Designing a minibinder against an archaeal Rho termination factor-like domain protein

The chemical problem at this site is to cover a largely helical, hydrophobic surface, with its exposed tryptophans, while accommodating the aspartate and arginine that sit among the nonpolar side chains. The target is the Rho termination factor-like N-terminal domain-containing protein from a Thermoproteota archaeon, and the binder is a 64-residue miniprotein.

Target sequence: MGAMMSDEQLKTALNELTVEDLKALAGEFGLRIKSKRKGDIIEEILRGVPRERIEDLKRRVDEIASKKISSKRAGKKGASMQQDLLRELSEIRRILDERLPARVPSFRDFTRILIDEYWKLGGSFVSYERLREAVCNDMLITPEQFDTWFNDLVWASAGRLTVGESRTSSGRSVHVLMKARTPEELIWGG

Starting binder: SVNVNLSRKNLRKFLRYAELASKPGYSPDVVFEEFMRSLKGVRLSPAQRKELRRFFDLFVDLFA

Co-folded model of the target and the binder:
Amino acid sequence: MGAMMSDEQLKTALNELTVEDLKALAGEFGLRIKSKRKGDIIEEILRGVPRERIEDLKRRVDEIASKKISSKRAGKKGASMQQDLLRELSEIRRILDERLPARVPSFRDFTRILIDEYWKLGGSFVSYERLREAVCNDMLITPEQFDTWFNDLVWASAGRLTVGESRTSSGRSVHVLMKARTPEELIWGG
Amino acid sequence: SVNVNLSRKNLRKFLRYAELASKPGYSPDVVFEEFMRSLKGVRLSPAQRKELRRFFDLFVDLFA
């Protein structure tokens, strides 16, 4: 643990933050920043934070600066400090992934959407490429993720989901046959 | 793609165990180990076992 910042060290540390960081910091203390210039933003923060909360401001600025220095200069600090920072960043990313809106694709959602899109496209001999495009656009997943999960379902479906080829006037096409209207039927049969 | 081939009988057992593991009060780790112990005459490499566990977790999610 280092010594707490002096007032001059605080001003210097604030100057090292980006405008975006300064605005986020001000928001933590309930301030709305009106200025666009960094120097003016810093003065708004220093004027707006009550004296009894200045030590909290110093602590927050030191935490922000320490994280930025470590990520920016990954080359020369000790390996244990770099590992601690990487662990912290990974934890933040994990928390954000858990707290984001429920648009995270899942295998359960894929299975339902695949069945729905198959029948929406008319059923019977549905083009693999058209089905993949429809599902990927609906779920915002990559074609590679589609291929992986599709094959996982083929494996589990015991023949109720299959891929075949047919000859057309424009060449060969790959199509999907599905003998199920629900995930339960796809996995367990009718 | 799945690098592990199961008989239809063992595939149905696998799916039933995954469904069990999806229920409140059941541990996927414990249920998967019970499934693995139930496989008579089937030998899986460590890599195949990891792949099968990945599929197990997918189907636990499907049934949840």

Initially, the binder's N-terminal loop lies against target W155, and helix 1 runs from there to target W188. Helix 3 covers target F107, R108, D152 and I187. All structures and binding outcomes here are computed, with no experiment behind them. Each round makes a substitution in the parent sequence, meaning the best design so far.

Round 1. In summary, R16F is a predicted setback. Binder R16, in helix 1, rests against target W188, whereas the phenylalanine variant cannot be placed reliably. A cation may suit that indole better than another aromatic ring does, and the arginine stays.

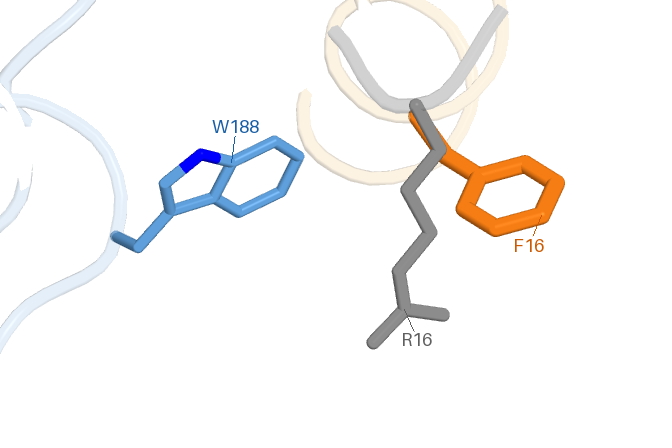
R16F beside target W188, with the old side chain in gray, the new one in orange and the target in blue. Dashes in these pictures mark polar contacts in a single prediction; some don't hold up in repeat predictions, and the text doesn't count them.

Round 2. Honestly, the F63M mutant looks like a step backward in the prediction. Binder F63, at the end of helix 3, contacts target I187 and W188. The variant's binding geometry is uncertain, but a flexible methionine probably covers this patch less well than a flat ring. F63 is kept.

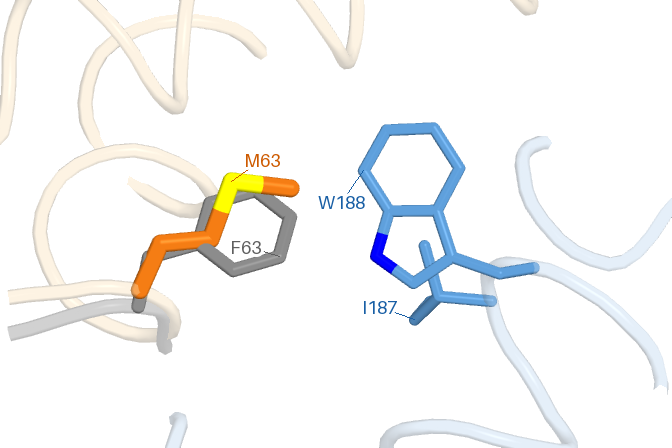
F63M with target I187 and W188.

Round 3. For V30E, predicted binding remains about level with the parent sequence. Neither valine nor glutamate at this helix 2 position makes a lasting target contact, which probably explains the tolerance. Binder F59 picks up a contact with target W155, to no evident benefit, and the substitution is not carried forward.

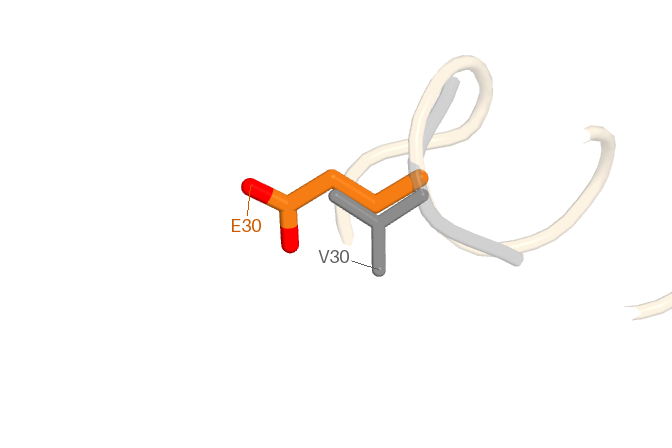
V30E, with no target residue near enough to draw.

Round 4. Swap in R16K and the design is expected to bind much like the parent sequence. Lysine lies against target W188 as arginine does, suggesting that either long, positively charged side chain can serve beside the indole. The parent sequence is unchanged.

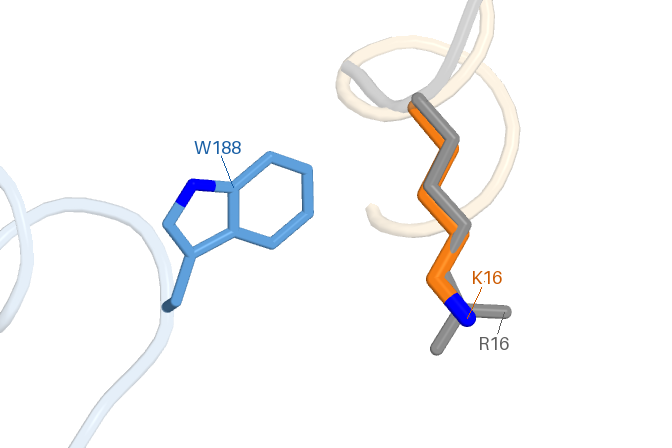
R16K next to target W188.

Round 5. If V4I is applied, predicted binding stays flat. Binder V4, in the N-terminal loop, makes a backbone hydrogen bond to target W155, which should depend little on the side chain. The variant's placement is too uncertain to show whether that bond survives, and valine stays.

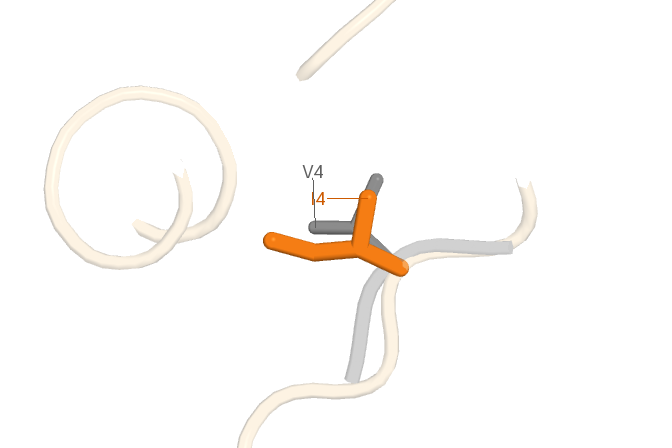
V4I laid onto the earlier design's pose, with no target residue near enough to draw.

Round 6. Introduced into the parent sequence, E19I produces a loss in predicted binding. Binder E19, in helix 1, only grazes target W188, and the variant has no dependable bound model. The contacts do not explain this loss. Glutamate is retained.

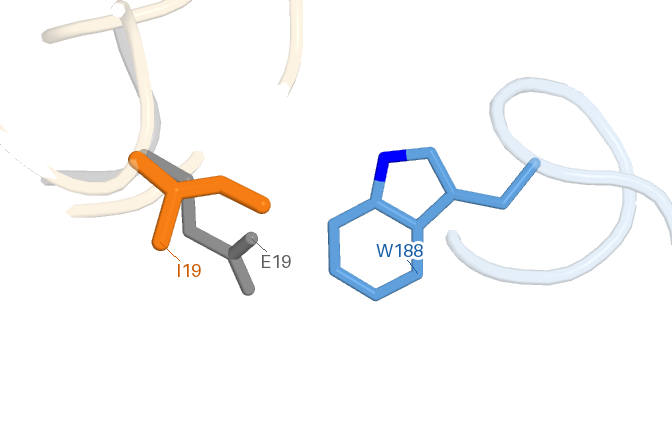
E19I with target W188.

Round 7. L62V amounts to a computed setback. Binder L62, in helix 3, nestles among target F107, R108, T111 and I187. The variant does not dock convincingly, perhaps because valine is too short to span those residues, and it is dropped.

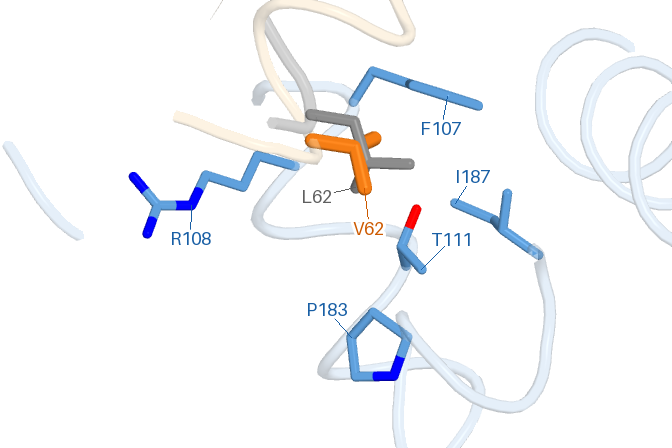
L62V among target F107, R108, T111, P183 and I187.

Round 8. The L58V mutant looks like a step backward in the model. Binder L58, a turn earlier in helix 3, leans on target F107 and D152. Valine's contacts cannot be assigned, but its shorter reach and helix-disfavoring beta branch are plausible causes. Leucine stays.

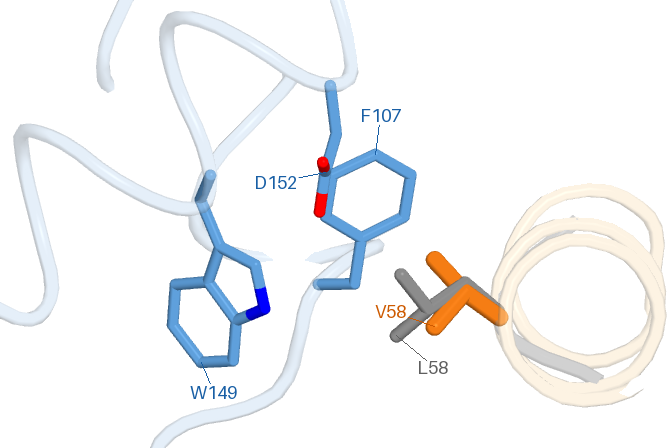
L58V laid onto the earlier design's pose, with target F107, W149 and D152.

Round 9. With L62D, predicted binding deteriorates relative to the parent sequence. Leucine's contacts with target F107, R108, T111 and I187 give way to an ill-defined complex. Burying a carboxylate probably costs more than any attraction to target R108 repays, and the substitution is discarded.

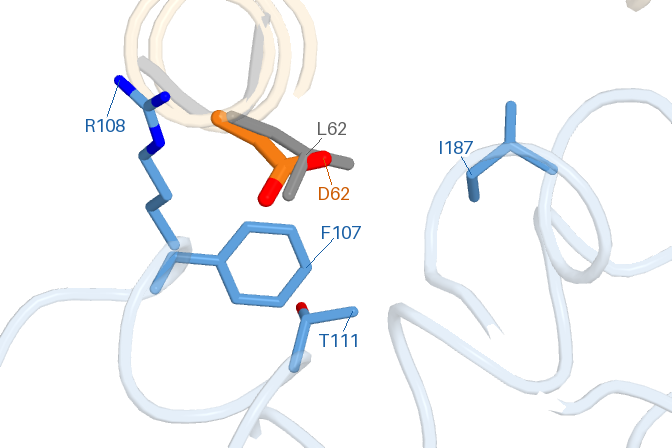
L62D laid onto the earlier design's pose, with target F107, R108, T111 and I187.

Round 10. Swap in L62F and the design ends up a stronger predicted binder. The ring keeps leucine's partners and also reaches target P183, while the residue adds a backbone hydrogen bond to target R108. Elsewhere, binder L52 meets target W155, binder V2 leaves it, and binder F63 loses touch with target I187. Taken with valine and aspartate, this suggests a pocket that rewards nonpolar bulk. L62F joins the parent sequence.

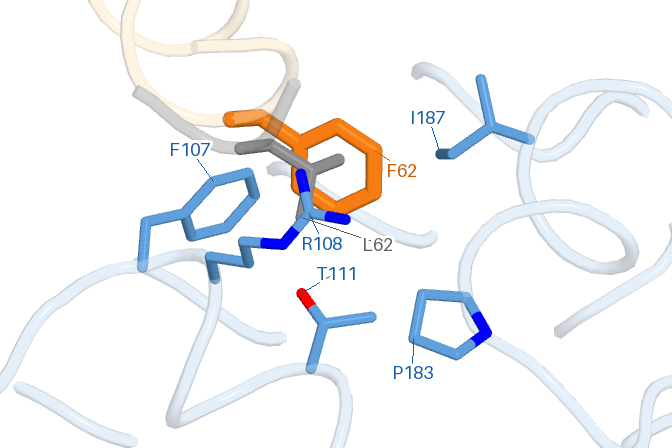
L62F among target F107, R108, T111, P183 and I187.

Round 11. If R16D is applied, binding is expected to go down. Arginine lies on target W188, but no trustworthy arrangement emerges for aspartate. Being short and negative, it lacks both the reach and the charge that arginine and lysine share, which may explain the loss. R16 remains.

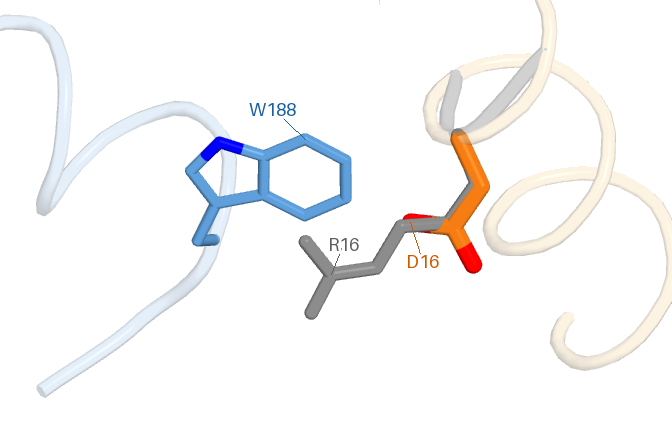
R16D laid onto the earlier design's pose, with target W188.

Round 12. Introduced into the parent sequence, L58I produces a loss in computed binding. Leucine touches target F107 and D152, while isoleucine's position is unresolved. Since the two are isomers, shape seems to matter here, and isoleucine shares valine's beta branch. Leucine is kept.

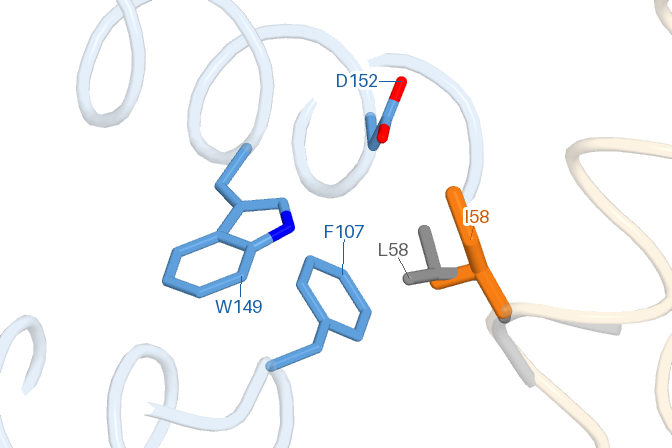
L58I with target F107, W149 and D152.

Round 13. In short, F59L is a large predicted improvement. Binder F59, in helix 3, presses against target F107, A156 and I187, whereas leucine merely brushes target F107. The binder shifts, bringing its S1, V2 and E19 against target N151, W155 and W188 respectively, while binder L58 leaves target D152. The smaller side chain may let the whole binder seat better, even though it touches less of the target itself. F59L is carried forward.

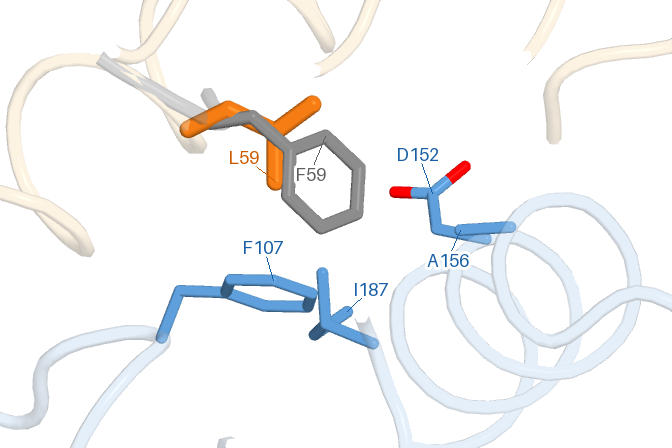
F59L with target F107, D152, A156 and I187.

Round 14. Frankly, the L58E mutant looks like a large step backward in the prediction. Binder L58 now rests on target F107, and the glutamate variant has no clear bound arrangement. It would presumably put a charge against that ring and near the acidic target D152, which could explain a heavier loss than with valine or isoleucine. Leucine stays.

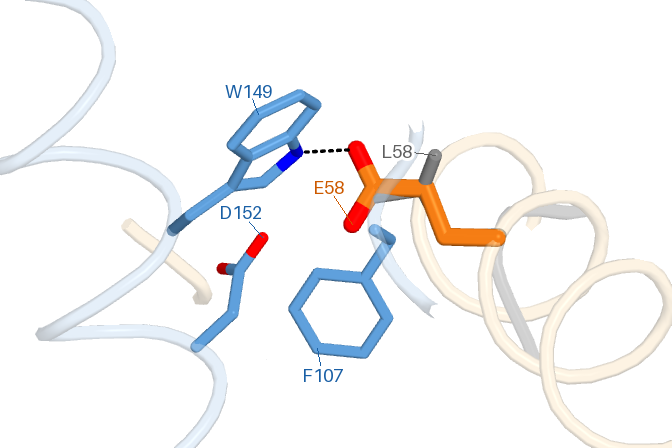
L58E with target F107, W149 and D152.

Round 15. For F55R, predicted binding improves on the parent sequence. Binder F55, in helix 3, contacts target F107, D152, W155 and A156. Arginine keeps only target D152 and W155 but forms a salt bridge with the aspartate, the likely source of the gain. Binder L58 also regains target D152. Against that, binder E51 comes close to the same negative charge, and binder S1 and V2 lose their contacts. F55R enters the parent sequence.

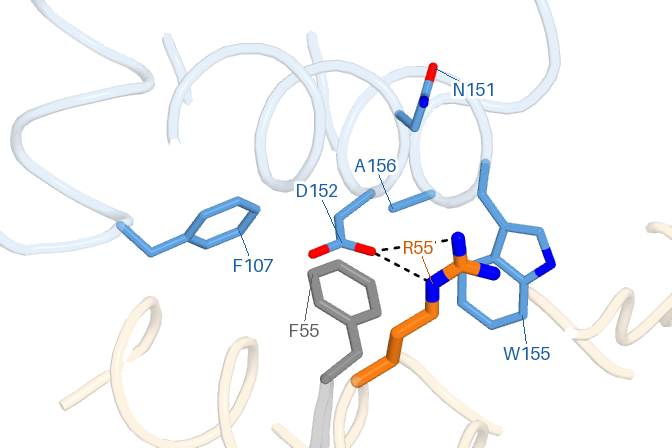
F55R with target F107, N151, D152, W155 and A156.

Round 16. Swap in R8L and the design ends up a weaker predicted binder. Binder R8, in helix 1, lies against target A158 and hydrogen bonds to its backbone. Leucine's side chain cannot make that bond and hardly reaches the alanine. Binder R12 also loses its packing against target W188, as does binder R55 against target D152, so R8 may help hold the binder in register. It is retained.

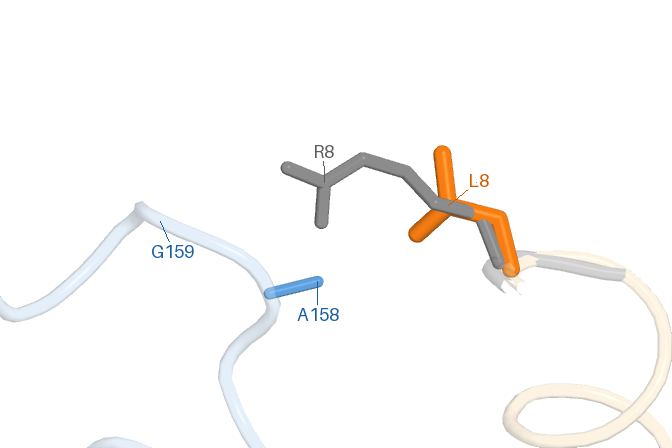
R8L beside target A158 and G159.

The best design overall combines L62F, F59L and F55R. It is predicted to bind far better than the starting design, and its interface is modelled with confidence.

Final binder: SVNVNLSRKNLRKFLRYAELASKPGYSPDVVFEEFMRSLKGVRLSPAQRKELRRRFDLLVDFFA

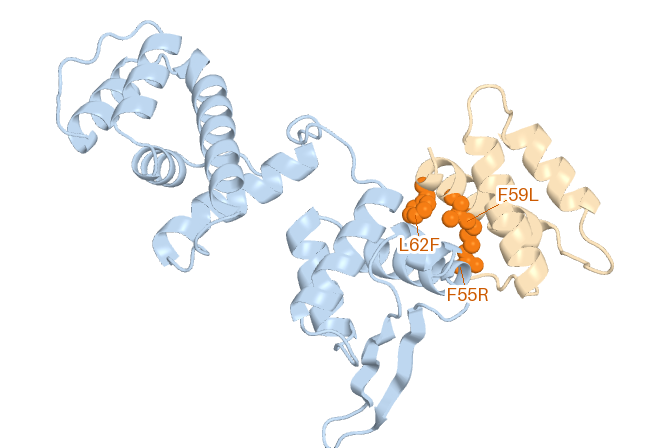
The final complex, with the target in pale blue, the binder in pale orange and the side chains that differ from the start as orange spheres.

For this target, the predictions favor a helix 3 with carefully sized nonpolar side chains. That means phenylalanine at binder position 62, reaching from target F107 to P183, and another at 63 over target I187 and W188. Leucine suits binder position 58, against target F107, and also 59, where less bulk appears to help the fit. Target D152 is best met with positive charge, supplied by binder R54 and R55.

On helix 1, the predictions favor arginine at position 8, bonding to the backbone of target A158, and a long cation at 16 against target W188. Binder L6, L11 and F14 cover target W155, and binder L15 covers target I187 and W188, although these positions are untested. The changes to avoid, by the same predictions, are acids at binder positions 16, 58 and 62, beta-branched residues at 58 and 62, methionine at 63, and nonpolar replacements for the binder's charged R8, R16 and E19.